# Notebook: a minibinder against a SUKH-3 domain-containing protein

The target was a SUKH-3 domain-containing protein from a Clostridiaceae bacterium. Structures and binding outcomes alike were computed, not measured, so whether any design really binds is unknown.

Target: MNQNTINRLLYAGWHHNRKININSIKQKYNQIGLEMPNNVEQFLIEFGMIKIDAPDKKYYDVDFNPFKAIGDYFDSDYFRECLIEYGVNDMVYPIGEARQSNLIVLMTEQNVFYCFTDGCLVKVGDCIEDMLDCLVGECRKEEIILN

The starting design was an 85-residue minibinder.

Starting design: MYNRRTVLQMQQDLEKYIAFLEEHGSDDDEELKEEMEELLEQLQEFDDRFPDDDDVDFSGSEQRYLSRVRKKVKRFAKIIVSMMR

In silico complex, binder last:
Amino acid sequence: MNQNTINRLLYAGWHHNRKININSIKQKYNQIGLEMPNNVEQFLIEFGMIKIDAPDKKYYDVDFNPFKAIGDYFDSDYFRECLIEYGVNDMVYPIGEARQSNLIVLMTEQNVFYCFTDGCLVKVGDCIEDMLDCLVGECRKEEIILN
Amino acid sequence: MYNRRTVLQMQQDLEKYIAFLEEHGSDDDEELKEEMEELLEQLQEFDDRFPDDDDVDFSGSEQRYLSRVRKKVKRFAKIIVSMMR
């Protein structure tokens, strides 16, 4: 990870070996019909409920809050139908929001990370570190997926 | 098939795009923001005609209207994402 990415994470409350209790997040997933995969679980244990603010407009915000990502309207069938239009057939799991809640942050069982709003799918990493450099460090280029 | 949750999701998307333009947009984006605001108002008026539950069956003409709205929302989404660096 780039040093700026690390510094923004540390300022937001992340640290090496961070672990949080995610039972309420798992319960929320079950309420909406999702069973949390192991890799999503491990991600959220370390990074869940961290909000990276952008107070000076130099960087954009990221909020790894699955409750916000799910909100009142998350419909797994709807998102699945949308993502199929972009060639994504893998199950996706809501892990947060980015860019003033304009994008939902999604994770697959294969550690592929997307940002999505209906009309635009953005691939932001194939691993946690690359996703964090893209979304938090803003030093790695995203890939916009057209349909 | 569009349902009540889809309509609410589109309203939320428009609200977020408008807020993004207010924070990060320029004077050149004012017409775009007005288009979004007009569509949001129309969609809110559409939604207000239905009861306060999620079980609403939209007619064929309502489904076609919502399909047109979604196309506009998708166009807005592409513009907004392109502006995020």
């Amino acid at each position: 990870m780039n040093q700026n990415t690390i510094n923004r994470l540390l300022y937001a409350g992340w640290h090496h070996n961070r672990k949080i209790n995610i039972n309420s997040i798992k319960q929320k997933y079950n309420q909406i019909g999702l069973e949390m995969p192991n890799n999503v679980e491990q991600f959220l244990i370390e990074f869940g409920m961290i909000k990276i603010d952008a107070p000076d407009k130099k960087y954009y915000d990221v909020d790894f809050n699955p409750f916000k990502a799910i909100g009142d309207y998350f419909d797994s069938d709807y998102f699945r139908e949308c993502l199929i239009e972009y060639g994504v057939n893998d199950m996706v799991y809501p892990i947060g929001e980015a860019r003033q809640s304009n994008l939902i942050v999604l994770m697959t069982e294969q550690n592929v990370f997307y940002c999505f709003t209906d009309g635009c799918l953005v691939k932001v990493g194939d691993c946690i570190e690359d996703m964090l450099d893209c979304l938090v460090g803003e030093c790695r280029k995203e890939e916009i997926i057209l349909n | 098939m569009y349902n009540r949750r889809t309509v609410l999701q589109m309203q939320q998307d428009l609200e977020k795009y408008i807020a993004f333009l207010e924070e990060h947009g320029s004077d050149d984006d004012e017409e775009l923001k007005e288009e979004m605001e007009e569509l949001l108002e129309q969609l809110q008026e559409f939604d207000d005609r239905f009861p306060d539950d999620d079980d609403v069956d939209f007619s064929g003409s309502e489904q076609r209207y919502l399909s047109r709205v979604r196309k506009k929302v998708k166009r807005f989404a592409k513009i907004i994402v392109s502006m995020m660096r």

Two of its helices, the first and the third, were modelled against the target. On helix 1, the binder's T6 sat against the target's Y78, L8 and Q12 lay against Y73, Y17 hydrogen-bonded to T117, and K16 formed a salt bridge with E97. On helix 3, R70 paired with the acidic E85 and D118, K74 with E85, and A77 and K78 lay over G119. The target surface thus mixed exposed aromatic rings, acidic side chains and a glycine-containing loop.

Each candidate below was compared with the working design, meaning the best one so far.

## 1. D13W

This mutation was in helix 1 of the binder, where D13 made only slight contact with the target's T117 and D118. The candidate was predicted to bind more tightly than the starting design and became the working design. W13 now hydrogen-bonded to Y78 and spread over F79, I104, F116, T117 and D118. The likely reason is that a large aromatic side chain suits this partly greasy surface better than a small acid placed near another acid, D118.

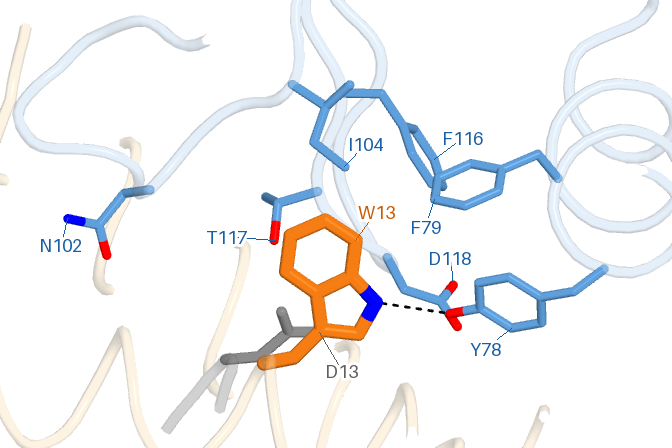
Close-up of D13W, with the old side chain gray, the new one orange and target residues including Y78, F79, I104 and F116 blue. Only one of the repeated predictions is pictured each time, with dashes for its possible hydrogen bonds; some don't hold up in repeat predictions, and the text doesn't count them.

## 2. Q12M

Q12, one position before the new tryptophan, rested against the target's Y73. Replacing it with methionine was predicted to be neutral, and the working design stayed as it was. M12 kept the contact with Y73. Probably either side chain, being of similar length, can cover the ring.

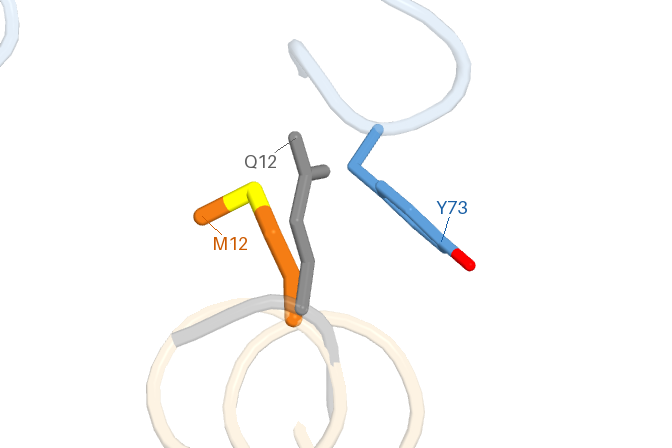
Close-up of Q12M beside the target's Y73.

## 3. K74A/K78Y

Both mutations were in helix 3. K74 formed a salt bridge with the target's E85 and touched G119; K78 also lay against G119. The candidate was expected to be a much weaker binder and was set aside. A74 still touched G119 but could no longer pair with E85, while Y78 of the binder moved to the target's I144. Loss of the salt bridge may have contributed, but the two changes came together and their effects cannot be separated here.

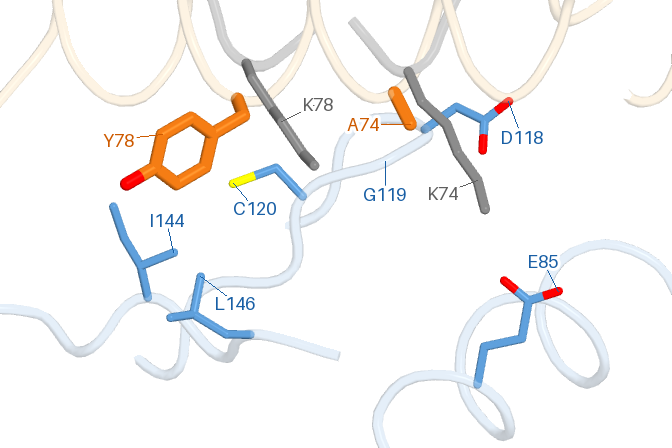
Close-up of K74A/K78Y, with target residues including E85, G119 and I144.

## 4. L8F

L8, near the start of helix 1, lay against the target's Y73. With phenylalanine there, the candidate was predicted to perform about as well as the working design, which was kept. F8 held the same contact. One greasy side chain had replaced another, which may be why little changed.

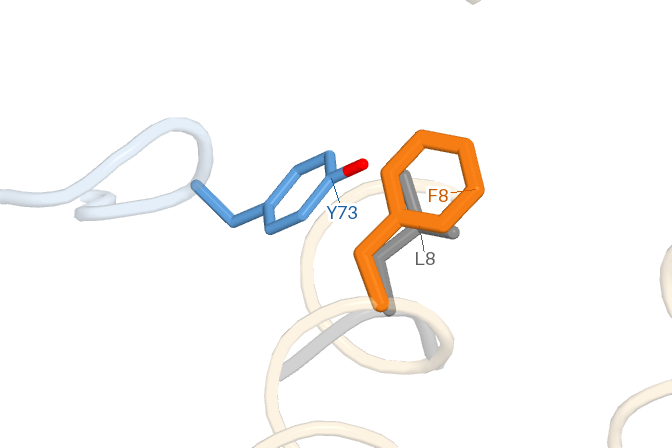
Close-up of L8F beside the target's Y73.

## 5. Q12L/K16L

Q12 touched the target's Y73. K16, one turn further along helix 1, formed a salt bridge with E97, hydrogen-bonded to the backbone of S101 and rested on that residue. Changing both to leucine was predicted to be neutral overall, so the working design stood. L12 made only a light contact with Y73, and L16 kept its place on S101 without the salt bridge. The contacts do not show why losing that charge pair cost so little; R5 did gain a salt bridge with D75, which may have compensated.

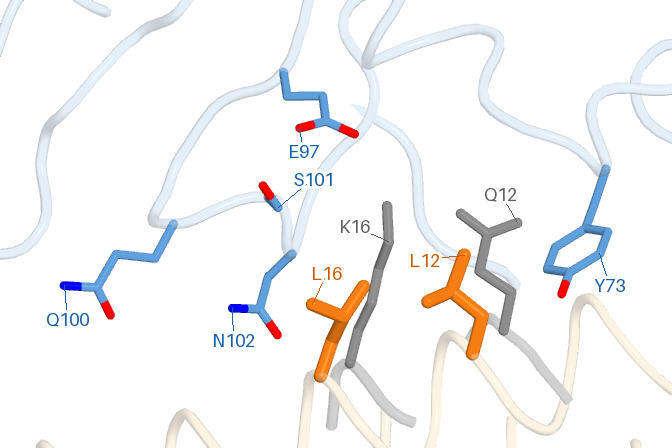
Close-up of Q12L/K16L, with target residues including Y73, E97 and S101.

## 6. K74G/K78S

The same two helix 3 lysines were changed again, this time to very small residues. In the working design, K74 paired with the target's E85, and both lysines lay against G119. The predicted loss was large, and the candidate was not carried forward. The model gave no reliable placement for either new side chain, so no new contacts can be described. Neither glycine nor serine can supply a lysine's positive charge, a plausible factor, though the pair again hides the share of each.

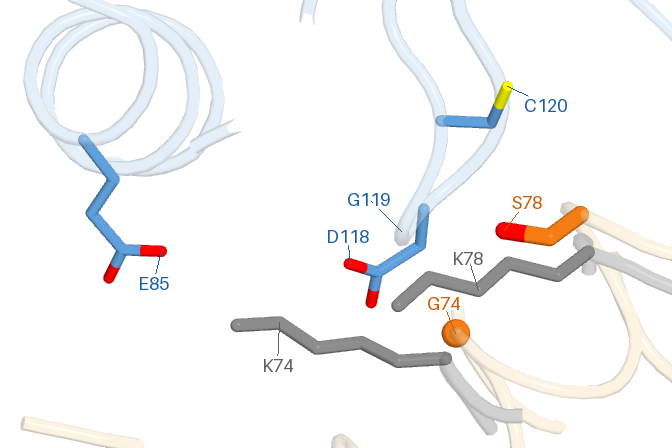
Close-up of K74G/K78S, with target residues E85, D118, G119 and C120.

## 7. K78L

Here K78, which rested on the target's G119, was changed alone. The candidate underperformed the working design in silico, by a plain margin, and was dropped. L78 shifted its contact to C120. Leucine has no positive charge, which may matter beside this acidic region, but K78 had no modelled salt bridge, so the contacts explain the result only in part.

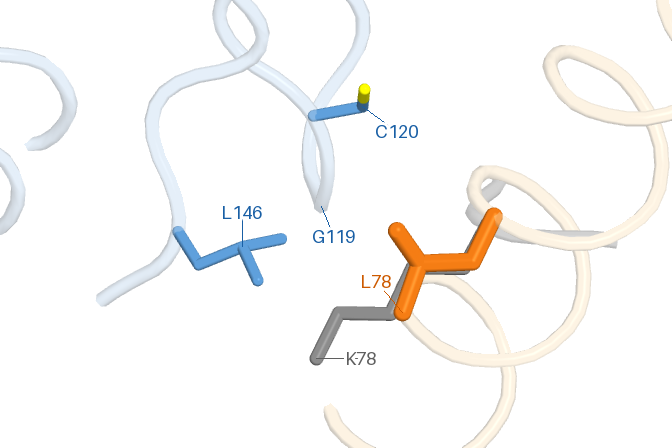
Close-up of K78L, with target residues G119, C120 and L146.

## 8. R70Y

R70, in helix 3, formed salt bridges with two target acids, E85 and D118. Tyrosine in its place was predicted to be strongly deleterious, and the working design was retained. The position of Y70 could not be modelled with confidence. The simplest inference is electrostatic: tyrosine is neutral and cannot replace arginine's charge pairing with these acids.

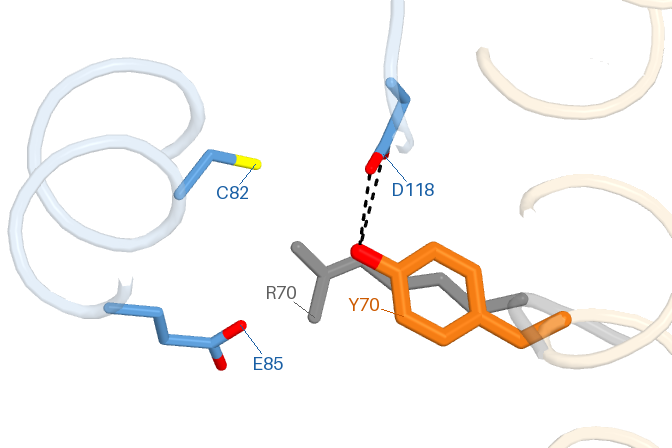
Close-up of R70Y, with target residues C82, E85 and D118.

## 9. L8K

Position 8 was changed once more, from a leucine resting on the target's Y73 to a lysine. No clear difference in binding was predicted, and nothing was carried forward. K8 still lay against Y73, while R5 gained a salt bridge with D75. A lysine's long carbon chain can probably cover the ring much as leucine does.

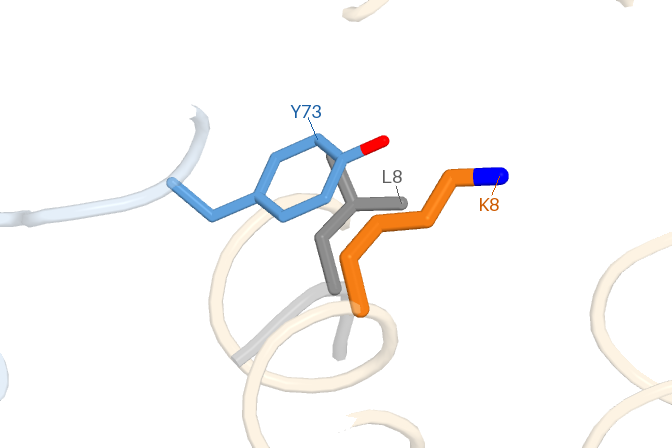
Close-up of L8K beside the target's Y73.

## 10. R5K

R5, close to the start of helix 1, sat against the target's D75. Swapping it for lysine gave a candidate expected to bind about equally well, so the working design did not change. K5 kept the contact with D75. Both side chains are positively charged, which fits an acidic neighbor.

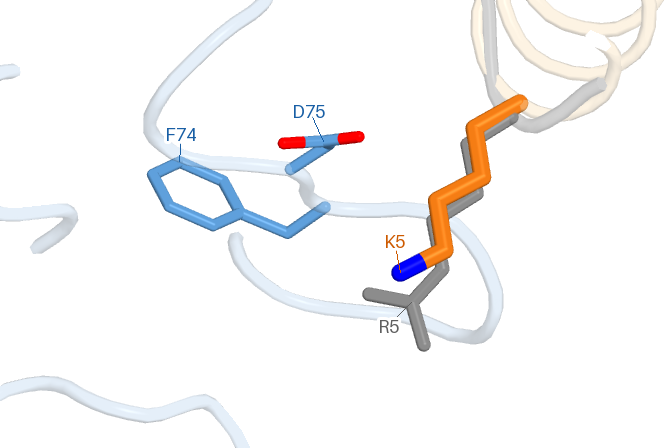
Close-up of R5K, with target residues F74 and D75.

## 11. T6I/L8R

T6 touched the target's Y78, and L8 touched Y73. Together, isoleucine at 6 and arginine at 8 outperformed the working design in silico, and the pair was carried forward. I6 and R8 stayed on the same two tyrosines. Around them, N3 gained a hydrogen bond to D75 and R5 a salt bridge with it, although K16 lost its salt bridge with E97. Greater greasy surface at position 6 may have helped, but this candidate does not separate the two mutations.

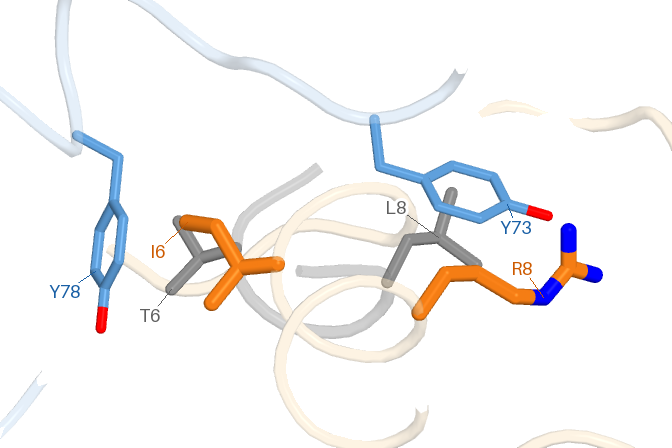
Close-up of T6I/L8R, with target residues Y73 and Y78.

## 12. M10W

M10, in helix 1, had no steady contact with the target. As tryptophan, it brought a further predicted gain, and the mutation joined the working design. W10 hydrogen-bonded to D118, Y2 came to rest on Y78, and W13 added contact with I104. Unlike methionine, tryptophan pairs a large aromatic surface with a group able to hydrogen-bond, a likely advantage beside an acid.

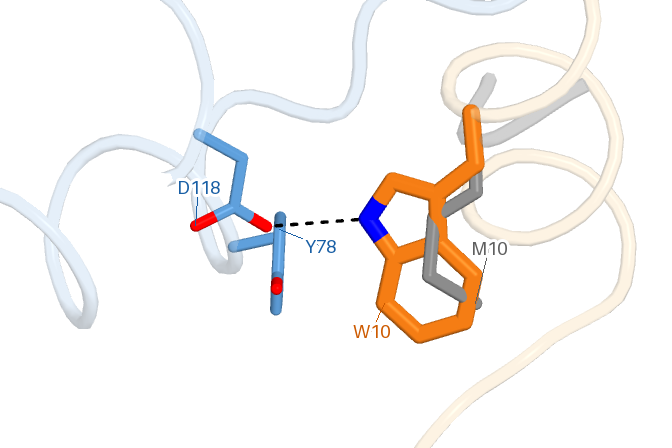
Close-up of M10W, with target residues Y78 and D118.

## 13. R8H/Y17G

R8 rested on the target's Y73, and Y17 hydrogen-bonded to T117. The candidate carrying histidine and glycine was predicted to bind more weakly, and the working design was kept. H8 still touched Y73. G17 made a hydrogen bond to N102 through its backbone, but W13 lost its contact with F116. Removing the whole tyrosine side chain is a plausible cause, though the change at position 8 cannot be excluded from this candidate alone.

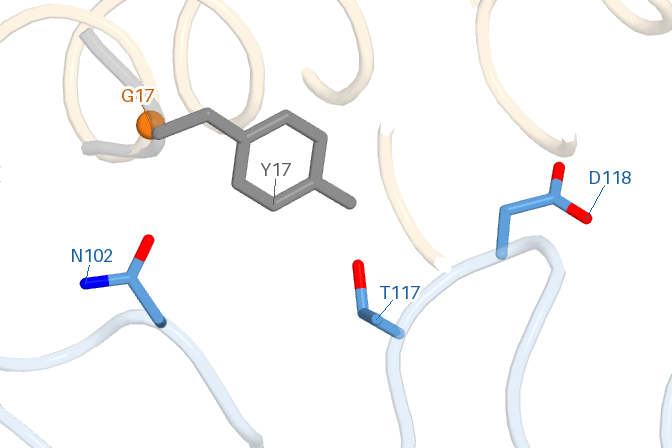
Close-up of the Y17G mutation in this candidate, with target residues N102, T117 and D118.

## 14. F20M

F20, further along helix 1, lay against the target's Y59. Methionine was predicted to be neutral here, leaving the working design in place. M20 kept Y59 and also reached Q100 and N102. Both residues are sizeable and greasy, which probably accounts for the tolerance.

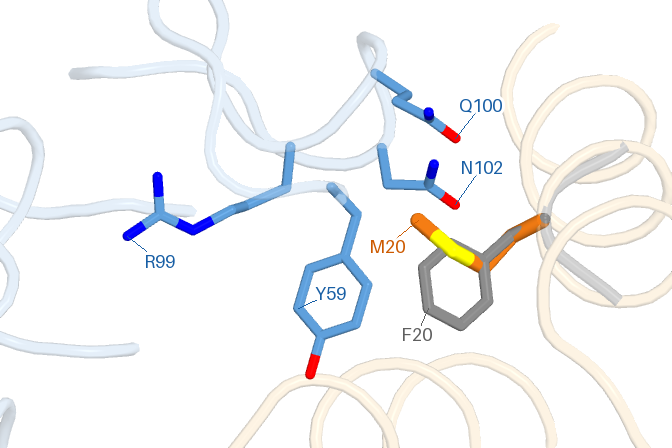
Close-up of F20M, with target residues Y59, R99, Q100 and N102.

## 15. Y17N

This time Y17, with its hydrogen bond to the target's T117, was changed alone. The candidate was predicted to be a far weaker binder and was rejected. N17 hydrogen-bonded to N102 instead, while W13 lost contact with F79, I104 and F116. A new polar contact evidently did not make up for the missing aromatic bulk, which may help hold the neighboring tryptophan in place.

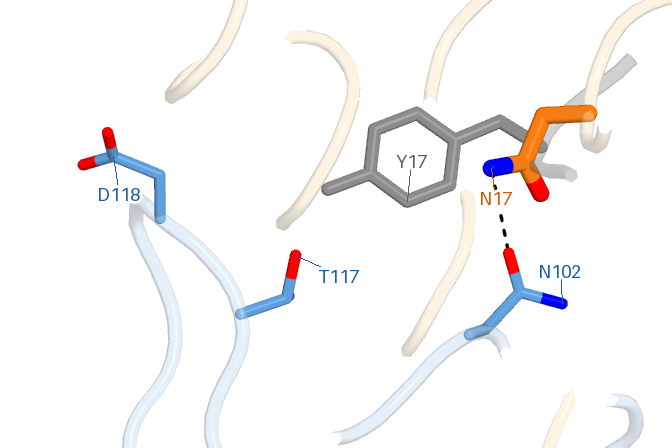
Close-up of Y17N, with target residues N102, T117 and D118.

## 16. E23D/V73N

E23, in helix 1, hydrogen-bonded to the target's Q100; V73, in helix 3, only grazed D118. With both changed, the candidate was expected to match the working design, which therefore stood. D23 reached Q100 only weakly, as its shorter side chain might suggest, and N73 still made little contact with D118. W10 exchanged its hydrogen bond to D118 for one to Y78.

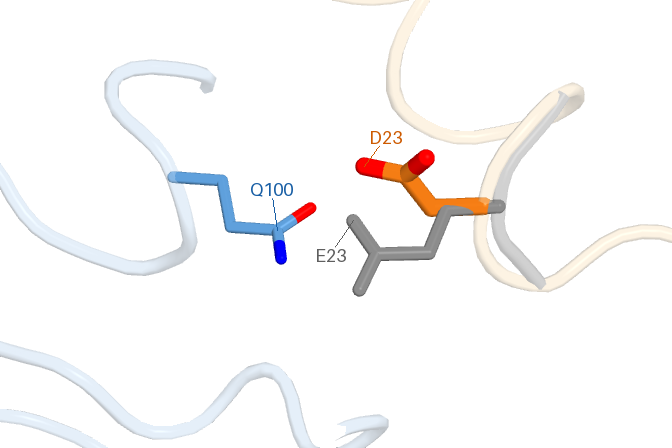
Close-up of the E23D mutation in this candidate, with the target's Q100.

## The resulting design

The overall best was the working design from candidate 12, carrying T6I/L8R/M10W/D13W. It was predicted to bind far more tightly than the starting design, with a confidently modelled interface.

Final design: MYNRRIVRQWQQWLEKYIAFLEEHGSDDDEELKEEMEELLEQLQEFDDRFPDDDDVDFSGSEQRYLSRVRKKVKRFAKIIVSMMR

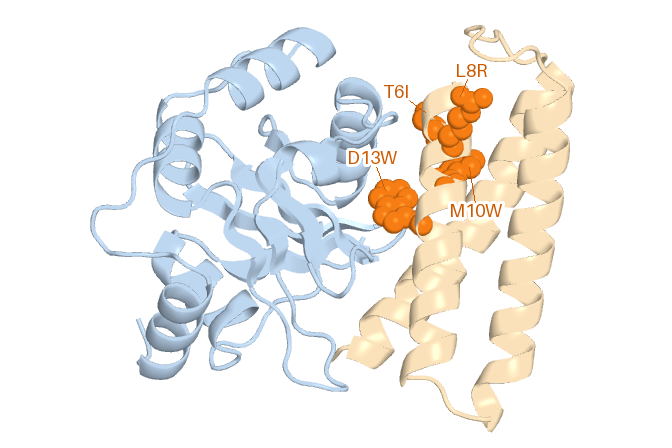
The whole final complex, with the target pale blue, the binder pale orange and the side chains that differ from the start shown as orange spheres.

## What this target wants from a binder

The predictions favor a helix 1 that lays large side chains across the target's aromatic surface. Tryptophan at 13 covers F79, I104 and F116, and tryptophan at 10 can hydrogen-bond to D118. Y17 is best kept: asparagine alone was strongly unfavorable, and glycine, tested alongside R8H, also did worse.

Helix 3 favors positive charge facing the target's acids. Arginine at 70 pairs with E85 and D118, and tyrosine was a poor substitute. Lysine at 78 was preferred to leucine. K74 probably matters too, but it was changed only together with K78, so its own share remains open.

Position 8, facing Y73, accepted phenylalanine or lysine with little effect. Arginine there came with isoleucine at 6, so the credit for that gain stays shared. Position 5 tolerated lysine, which keeps the positive charge near D75, while positions 12 and 20 accepted methionine.

What the predictions advise against is shrinking Y17, replacing R70 with a neutral tyrosine, or removing the helix 3 lysines together.